# Side-chain changes in a minibinder against ribonuclease T

The target was ribonuclease T from *Xylella fastidiosa*.

Target sequence: MMNQSITPPTHPPMSQRFRGYLPVVVDVETGGFNWNHHALLEIACIPIEMDDTGRLYPGEVTSTHVIPAPGTDIDPKSLEVTGIILDHPFRFAKEEKLALEHIFTPVRTTMKKYKCQRAILVGHNAHFDLNFLNAAVTRTAYKRNPFHQFSVFDTVTLAGMAYGQTVLARAVQAAGLDWNAADAHSAVYDAEKTAHLFCTITNIWPLMVAG

Starting binder sequence: PGKYDPLLEELRKRAPGMTPREFRYTFRSAEFIMRKTLPEAEFQESKAKLEQIEREHEAAMRRKAAQ

Predicted structure:
Amino acid sequence: MMNQSITPPTHPPMSQRFRGYLPVVVDVETGGFNWNHHALLEIACIPIEMDDTGRLYPGEVTSTHVIPAPGTDIDPKSLEVTGIILDHPFRFAKEEKLALEHIFTPVRTTMKKYKCQRAILVGHNAHFDLNFLNAAVTRTAYKRNPFHQFSVFDTVTLAGMAYGQTVLARAVQAAGLDWNAADAHSAVYDAEKTAHLFCTITNIWPLMVAG
Amino acid sequence: PGKYDPLLEELRKRAPGMTPREFRYTFRSAEFIMRKTLPEAEFQESKAKLEQIEREHEAAMRRKAAQ
Repeated sequence: MMNQSITPPTHPPMSQRFRGYLPVVVDVETGGFNWNHHALLEIACIPIEMDDTGRLYPGEVTSTHVIPAPGTDIDPKSLEVTGIILDHPFRFAKEEKLALEHIFTPVRTTMKKYKCQRAILVGHNAHFDLNFLNAAVTRTAYKRNPFHQFSVFDTVTLAGMAYGQTVLARAVQAAGLDWNAADAHSAVYDAEKTAHLFCTITNIWPLMVAG
Repeated sequence: PGKYDPLLEELRKRAPGMTPREFRYTFRSAEFIMRKTLPEAEFQESKAKLEQIEREHEAAMRRKAAQ
């Protein structure tokens, strides 16, 4: 039986804050821009947590490199620009279905913790990540995808409204967070920065939903 | 010897052929895996080896740029 946090606080519990949706940051690295043709190469996820005062904070990161699925392509220019190497000694890539299982397990655990019914993807240009995730789910016939099929929280829009900034690096800096350009294009790094950005912006509003 | 010493040695051998972007991508991957799988003391020892490889790579890139 799940514990209910139904104290009369100035904030709703996570199960109600987003109408049963658990926000989860996802960042992908890919073999190109076309989720129908290009490989998923790395994926990171960070479920969003809530403390006992109702403030949101990033949870623990889960990440894996992904073996390019059969039938997908990798644009060599994409690898050149990002620096992705498919055979370096620390890659430890998983087959795509196993990668999805690895990523979705902590999402399902966190959904249970907060009594949420679905996950909602949080990303910077979030439909790019969602579309690659959905294509991977389709290719592998994965049965238990916890994510909403089309709804997202997009930090481009949130940061545009909060700071007038739509580029991830500038939005992160406007939020008072550090940014190191040399670390960009890591799924983990970008996911961590997006998670902190989402929490920073969203925590501005907890007083508006009290009651 | 450390759990990842063979992989660190392989990386050291390959690093001179990597561009700065390729090396940084690989560096972050190595650091992430080592942090997730090693006790703190062992992580710090292995990270020091990774950072030495980074310094060697930076020096090699500076020599190349001076050509």

Every verdict on binding came from a predicted interface, so structures and outcomes alike were computed, not measured.

## S29L

Replacing Ser29 in the binder's second helix with leucine was strongly disfavored by the calculation, and the starting design remained the reference. Serine had donated or accepted a hydrogen bond at target His65. Leucine instead lay against target His65, His88, Phe90 and Arg91, while binder Tyr25 lost its hydrogen bond to target Glu42 and its contact with His88. The larger, nonpolar side chain probably crowded a polar site and disturbed its neighbor.

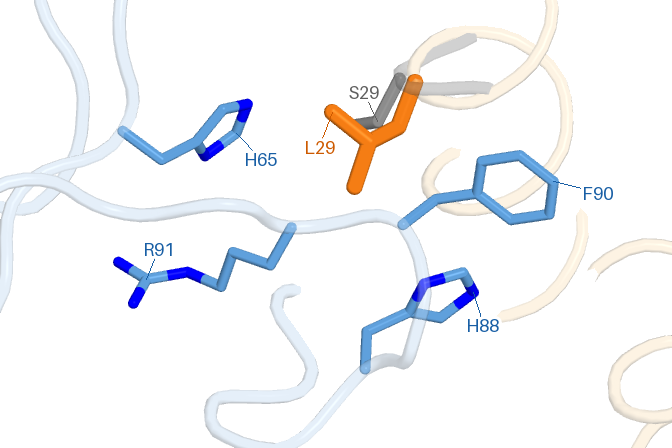
S29L with target His65, His88, Phe90 and Arg91, showing the old side chain in gray, the new one in orange and target residues in blue. Throughout, dashed lines are the polar contacts of just the one model drawn; the text counts only contacts that most of the models share.

## E10A

The E10A variant, altered in the first helix, came out slightly ahead in the prediction and became the reference. Alanine touched target Pro89 as glutamate had, and binder Leu11 gained a contact with target Phe90. A methyl group apparently sufficed beside this nonpolar stretch of loop, where a carboxylate may have been a small liability.

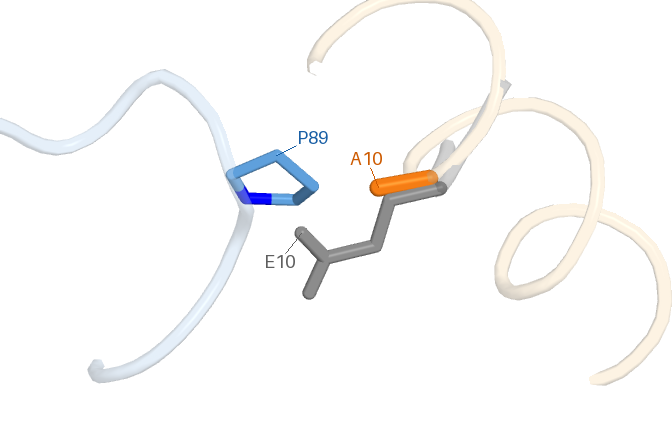
E10A beside target Pro89.

## R28E

Predicted affinity decreased sharply when binder Arg28, in the second helix, became glutamate, and the change was dropped. Arginine had formed a salt bridge with target Asp183 and rested against both Asp183 and Tyr189. The variant could not be placed reliably on the target. Repulsion between two carboxylates was a plausible cause, although losing the arginine might have been enough.

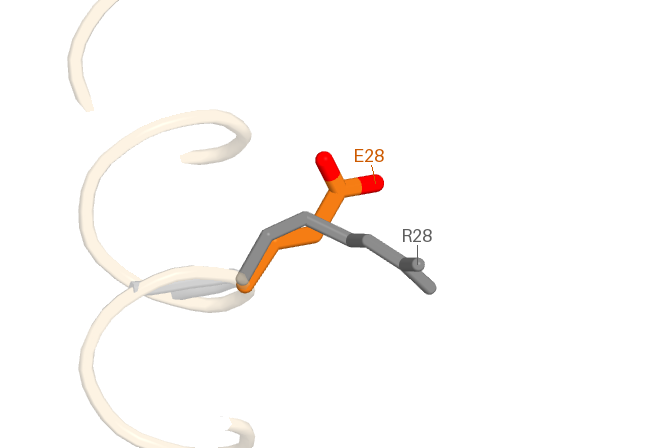
R28E, with the previous binder superimposed on the new pose.

## L11V

Shortening Leu11 to valine in the binder's first helix left predicted binding about the same, so the reference kept leucine. Leucine had touched target Phe90, whereas valine touched both Pro89 and Phe90. Elsewhere, binder Arg24 lost contact with target Ala182. Either aliphatic side chain seemed able to cover this part of the loop.

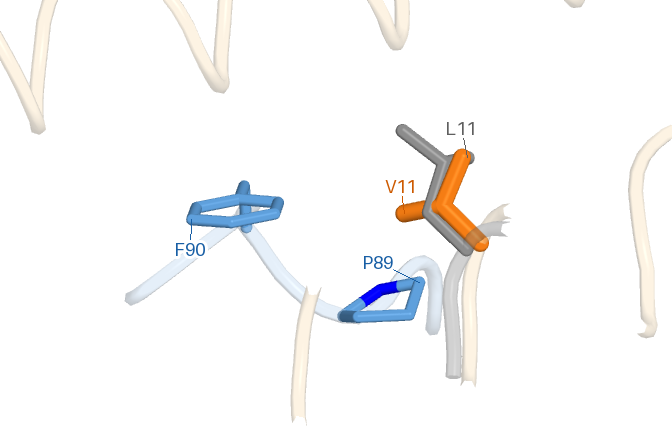
L11V next to target Pro89 and Phe90.

## A10K

The A10K change in the first helix was neutral in the calculation and was not retained. Lysine preserved the contact with target Pro89, while binder Arg24 lost its contact with target Ala182 and binder Tyr25 its hydrogen bond to target Glu42. Since a long side chain did about as well as alanine, the earlier slight gain may have owed more to removing negative charge than to reducing size.

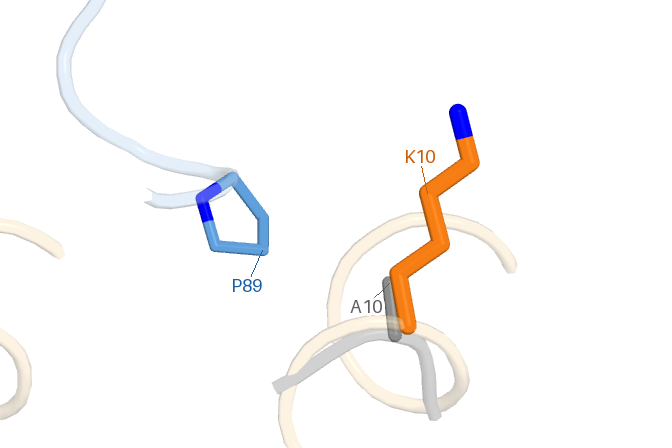
A10K alongside target Pro89.

## E22Q

With glutamine replacing Glu22 in the binder's second helix, the variant finished level with the reference in the prediction and was set aside. Both side chains lay against target Gly83 and Ile85, suggesting that this contact needed no charge. Other interactions disappeared without evident cost, including the salt bridge from binder Lys36 to target Glu60 and the hydrogen bond from binder Arg14 to the backbone of target Asp87.

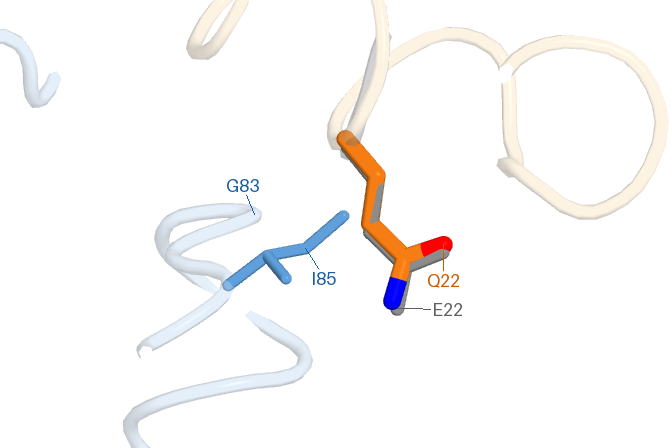
E22Q with target Gly83 and Ile85.

## R21F

The R21F change in the second helix was predicted to impair binding severely, and arginine stayed. In the reference, it had hydrogen-bonded to the backbone of target Val81 and lain along Val81, Thr82 and Gly83. Phenylalanine yielded no trustworthy bound arrangement. Its rigid ring cannot donate hydrogen bonds, which probably made it a poor partner for the loop's exposed backbone.

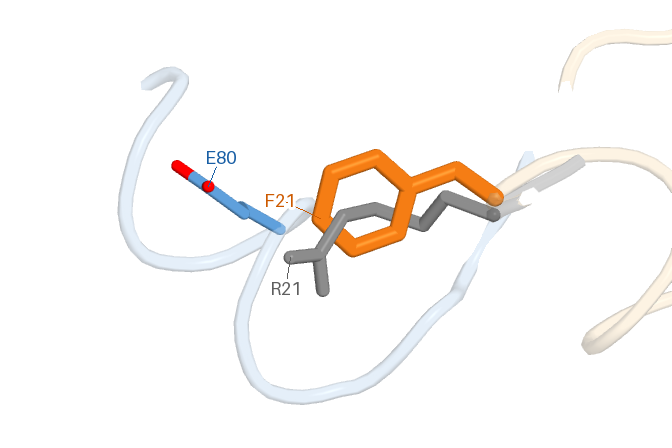
R21F near target Glu80, with the previous binder overlaid on the new pose.

## T26S

Serine in place of Thr26, in the binder's second helix, came out behind in the prediction and was rejected. It kept threonine's contact with target His88 and added a hydrogen bond to that residue. However, binder Ser29 lost its hydrogen bond to target His65, and binder Leu7 and Phe32 lost contact with target Pro89 and Ser63, respectively. Removing the methyl group may have loosened the fit, despite some new contacts elsewhere.

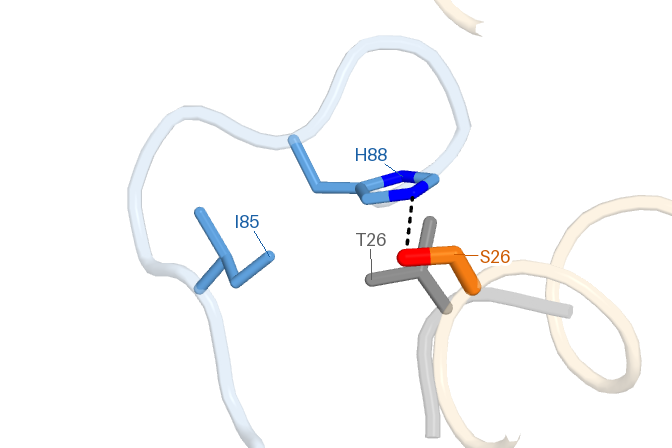
T26S beside target Ile85 and His88.

## Y25H

Predicted affinity increased when Tyr25 in the binder's second helix became histidine, and this variant, which also carried E10A, became the reference. Histidine retained the hydrogen bond to target Glu42 and the contacts with Gly83, Ile84 and Ser186, but no longer touched target His65. Binder Arg21 gained a hydrogen bond to the backbone of target Ala184. The smaller ring may have satisfied the same carboxylate while fitting more easily between the target's loops.

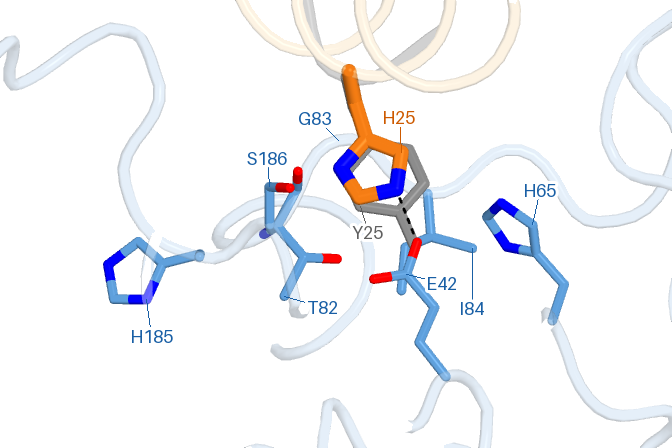
Y25H among target Glu42, His65, Thr82, Gly83, Ile84, His185 and Ser186.

## T26N

The T26N change in the second helix had no appreciable predicted effect, so threonine was kept. Like serine, asparagine maintained contact with target His88 and added a hydrogen bond to it. Among other shifts, binder Arg28 switched its salt bridge from target Asp183 to Glu192. Neither replacement turned the added bond into an advantage, and asparagine may have fared better than serine because it filled more space.

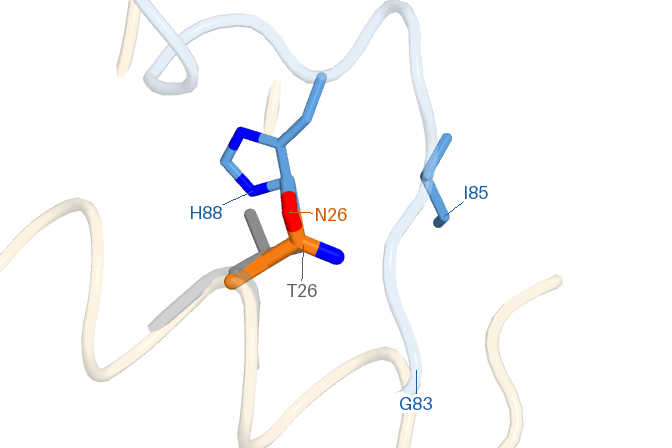
T26N with target Gly83, Ile85 and His88.

## R14Q

Exchanging Arg14 for glutamine in the binder's first helix left predicted affinity essentially unchanged, and the reference stood. Arginine had made a salt bridge with target Asp87 and a hydrogen bond to its backbone. Glutamine hydrogen-bonded to Asp87 and touched target His88. A neutral polar contact thus appeared able to substitute for this particular charge pair.

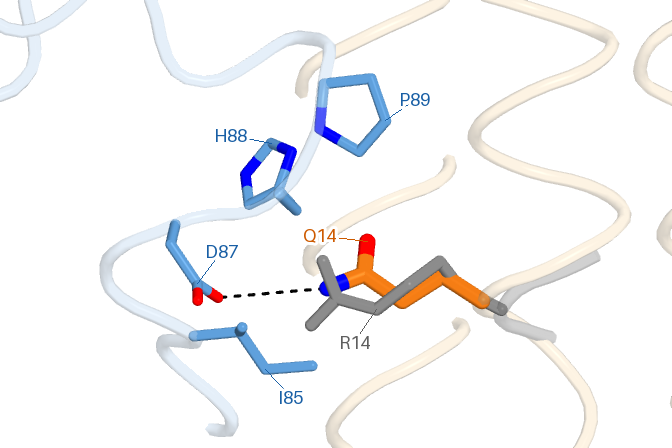
R14Q near target Ile85, Asp87, His88 and Pro89.

## E22T

The predicted effect of E22T, in the second helix, was negative, and the change was discarded. Threonine still touched target Gly83 and Ile85 and added a hydrogen bond to the Gly83 backbone. Meanwhile, binder Met18 and His25 lost contact with target Ile85 and Ser186, respectively, and binder Arg14 lost its bond to the backbone of target Asp87. A short, β-branched residue may have suited this helical position less well than a longer, flexible one.

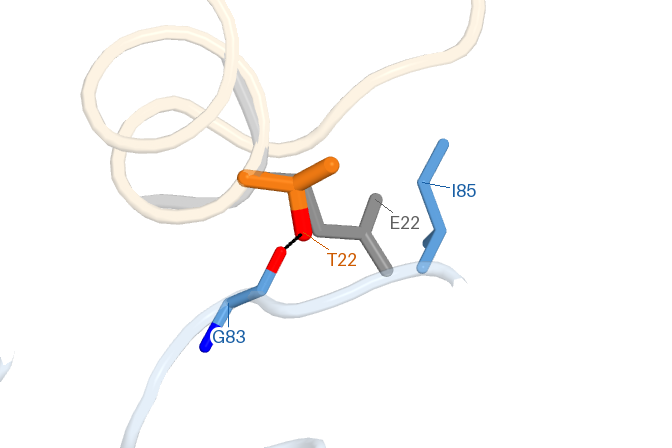
E22T next to target Gly83 and Ile85.

## K36Y

Tyrosine in place of Lys36, in the binder's second helix, was disfavored by the calculation and was not carried forward. Lysine had formed a salt bridge with target Glu60 and a hydrogen bond to the backbone of target Val61. Tyrosine merely rested against Val61, and binder Arg14 and Arg21 also lost hydrogen bonds to the target backbone. Aromatic packing apparently could not replace the polar interactions of the amino group.

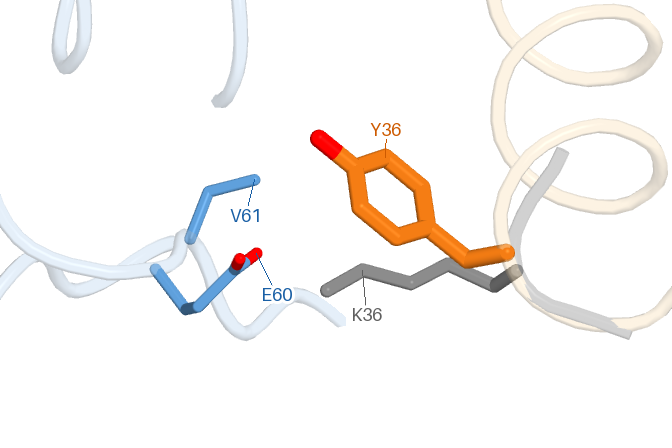
K36Y beside target Glu60 and Val61.

## R28A

The R28A variant, truncated at a side chain of the second helix, came out far behind in the prediction and was rejected. The change removed the side chain that had paired with target Asp183 and touched target Tyr189, and no dependable model of the complex emerged. Because alanine carries no charge, repulsion was not needed to explain the R28E result. Both variants pointed to the loss of arginine itself.

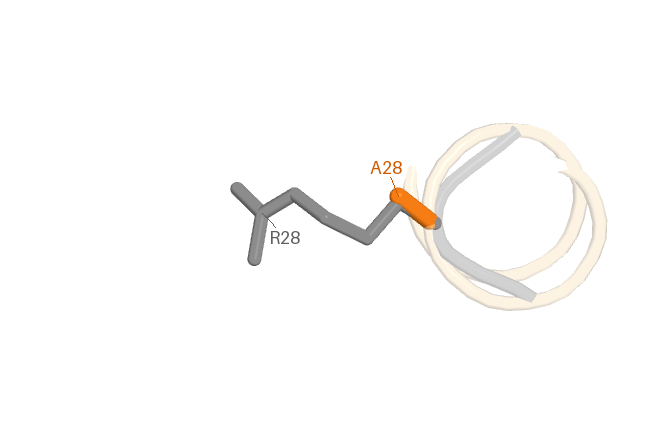
R28A, with the previous binder superimposed on the new pose.

## E22Q

The E22Q change in the second helix, now made on the reference containing His25, was predicted to improve binding slightly and was adopted. Glutamine again preserved the contacts with target Gly83 and Ile85. Binder Arg21 lost its hydrogen bond to the backbone of target Val81, and binder His25 lost contact with target Ser186. These contacts did not explain the gain, and the difference from the earlier neutral result could have reflected either the new background or variation in the calculation.

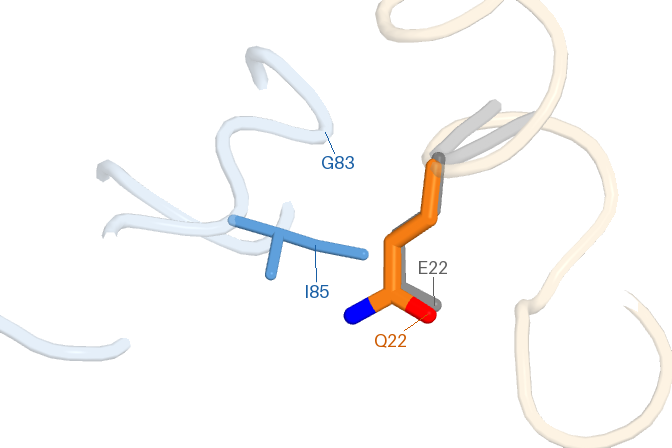
E22Q alongside target Gly83 and Ile85.

## L7N

The calculation favored asparagine over Leu7 in the binder's first helix, making this variant the reference. Leucine had lain against target Pro89, Phe90 and Phe92. Asparagine kept the Phe90 contact and hydrogen-bonded to the backbone of Pro89, while binder Arg21 gained a bond to the backbone of target Ala181. Even a hydrophobic loop has polar backbone groups, and satisfying one probably outweighed the lost packing.

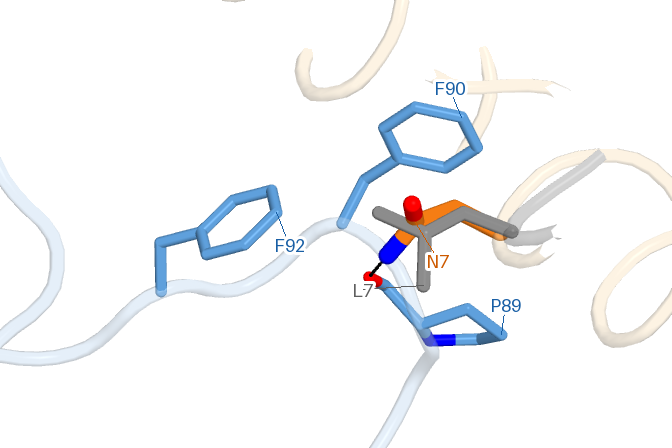
L7N with target Pro89, Phe90 and Phe92.

## F32Y

The F32Y change in the second helix made little difference to predicted binding, and phenylalanine remained. Its ring had touched target Val61, Ser63 and Val188. Tyrosine kept the latter two contacts and hydrogen-bonded to the Ser63 backbone, but it no longer touched Val61, and binder Arg21 lost its bond to target Ala181. The gains and losses seemed to cancel.

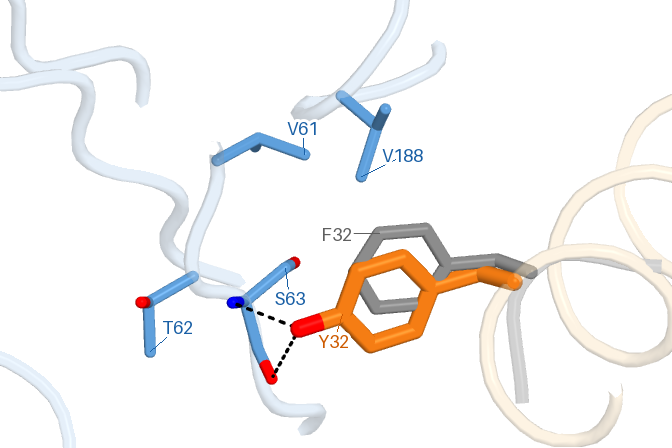
F32Y among target Val61, Thr62, Ser63 and Val188.

## The resulting design

The best design combined L7N, E10A, E22Q and Y25H, and it came out far ahead of the starting binder in the prediction, with a confidently modelled interface.

Final binder sequence: PGKYDPNLEALRKRAPGMTPRQFRHTFRSAEFIMRKTLPEAEFQESKAKLEQIEREHEAAMRRKAAQ

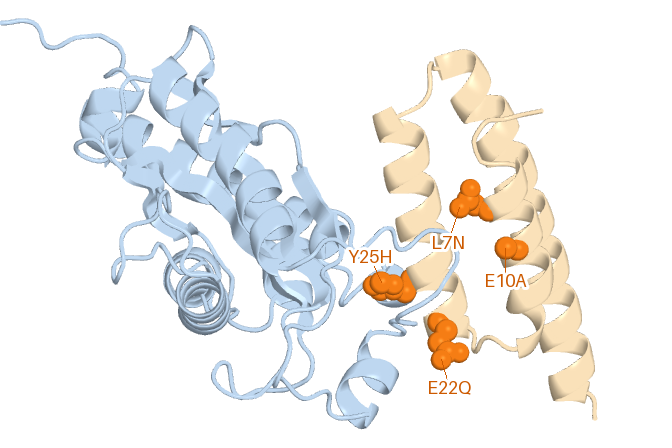
The whole final complex, with the target in pale blue, the binder in pale orange and side chains that differ from the start as orange spheres.

## What the predictions favored against this target

The positions most sensitive to change lay in the binder's second helix. The predictions favored Arg28 opposite target Asp183, Arg21 within reach of the target's loop backbones, and a small, polar Ser29 beside target His65. They also preferred histidine to tyrosine at binder position 25, facing target Glu42, and lysine to tyrosine at position 36, facing target Glu60. Glutamine had at most a slight edge over glutamate at binder position 22, while position 26 accepted threonine or asparagine and position 32 either phenylalanine or tyrosine.

The first helix, lying along the target loop around Pro89 and Phe90, was more tolerant. There the calculation favored asparagine at binder position 7, able to bond to the target backbone. It accepted alanine or lysine at position 10, leucine or valine at 11, and arginine or glutamine at 14.

By these predictions, the binder changes most worth avoiding were truncating Arg28 or reversing its charge, putting phenylalanine at position 21, and putting a bulky leucine at 29. Threonine at 22 and serine at 26 carried smaller penalties even though each added a hydrogen bond, so a new bond had to be weighed against the contacts lost around it.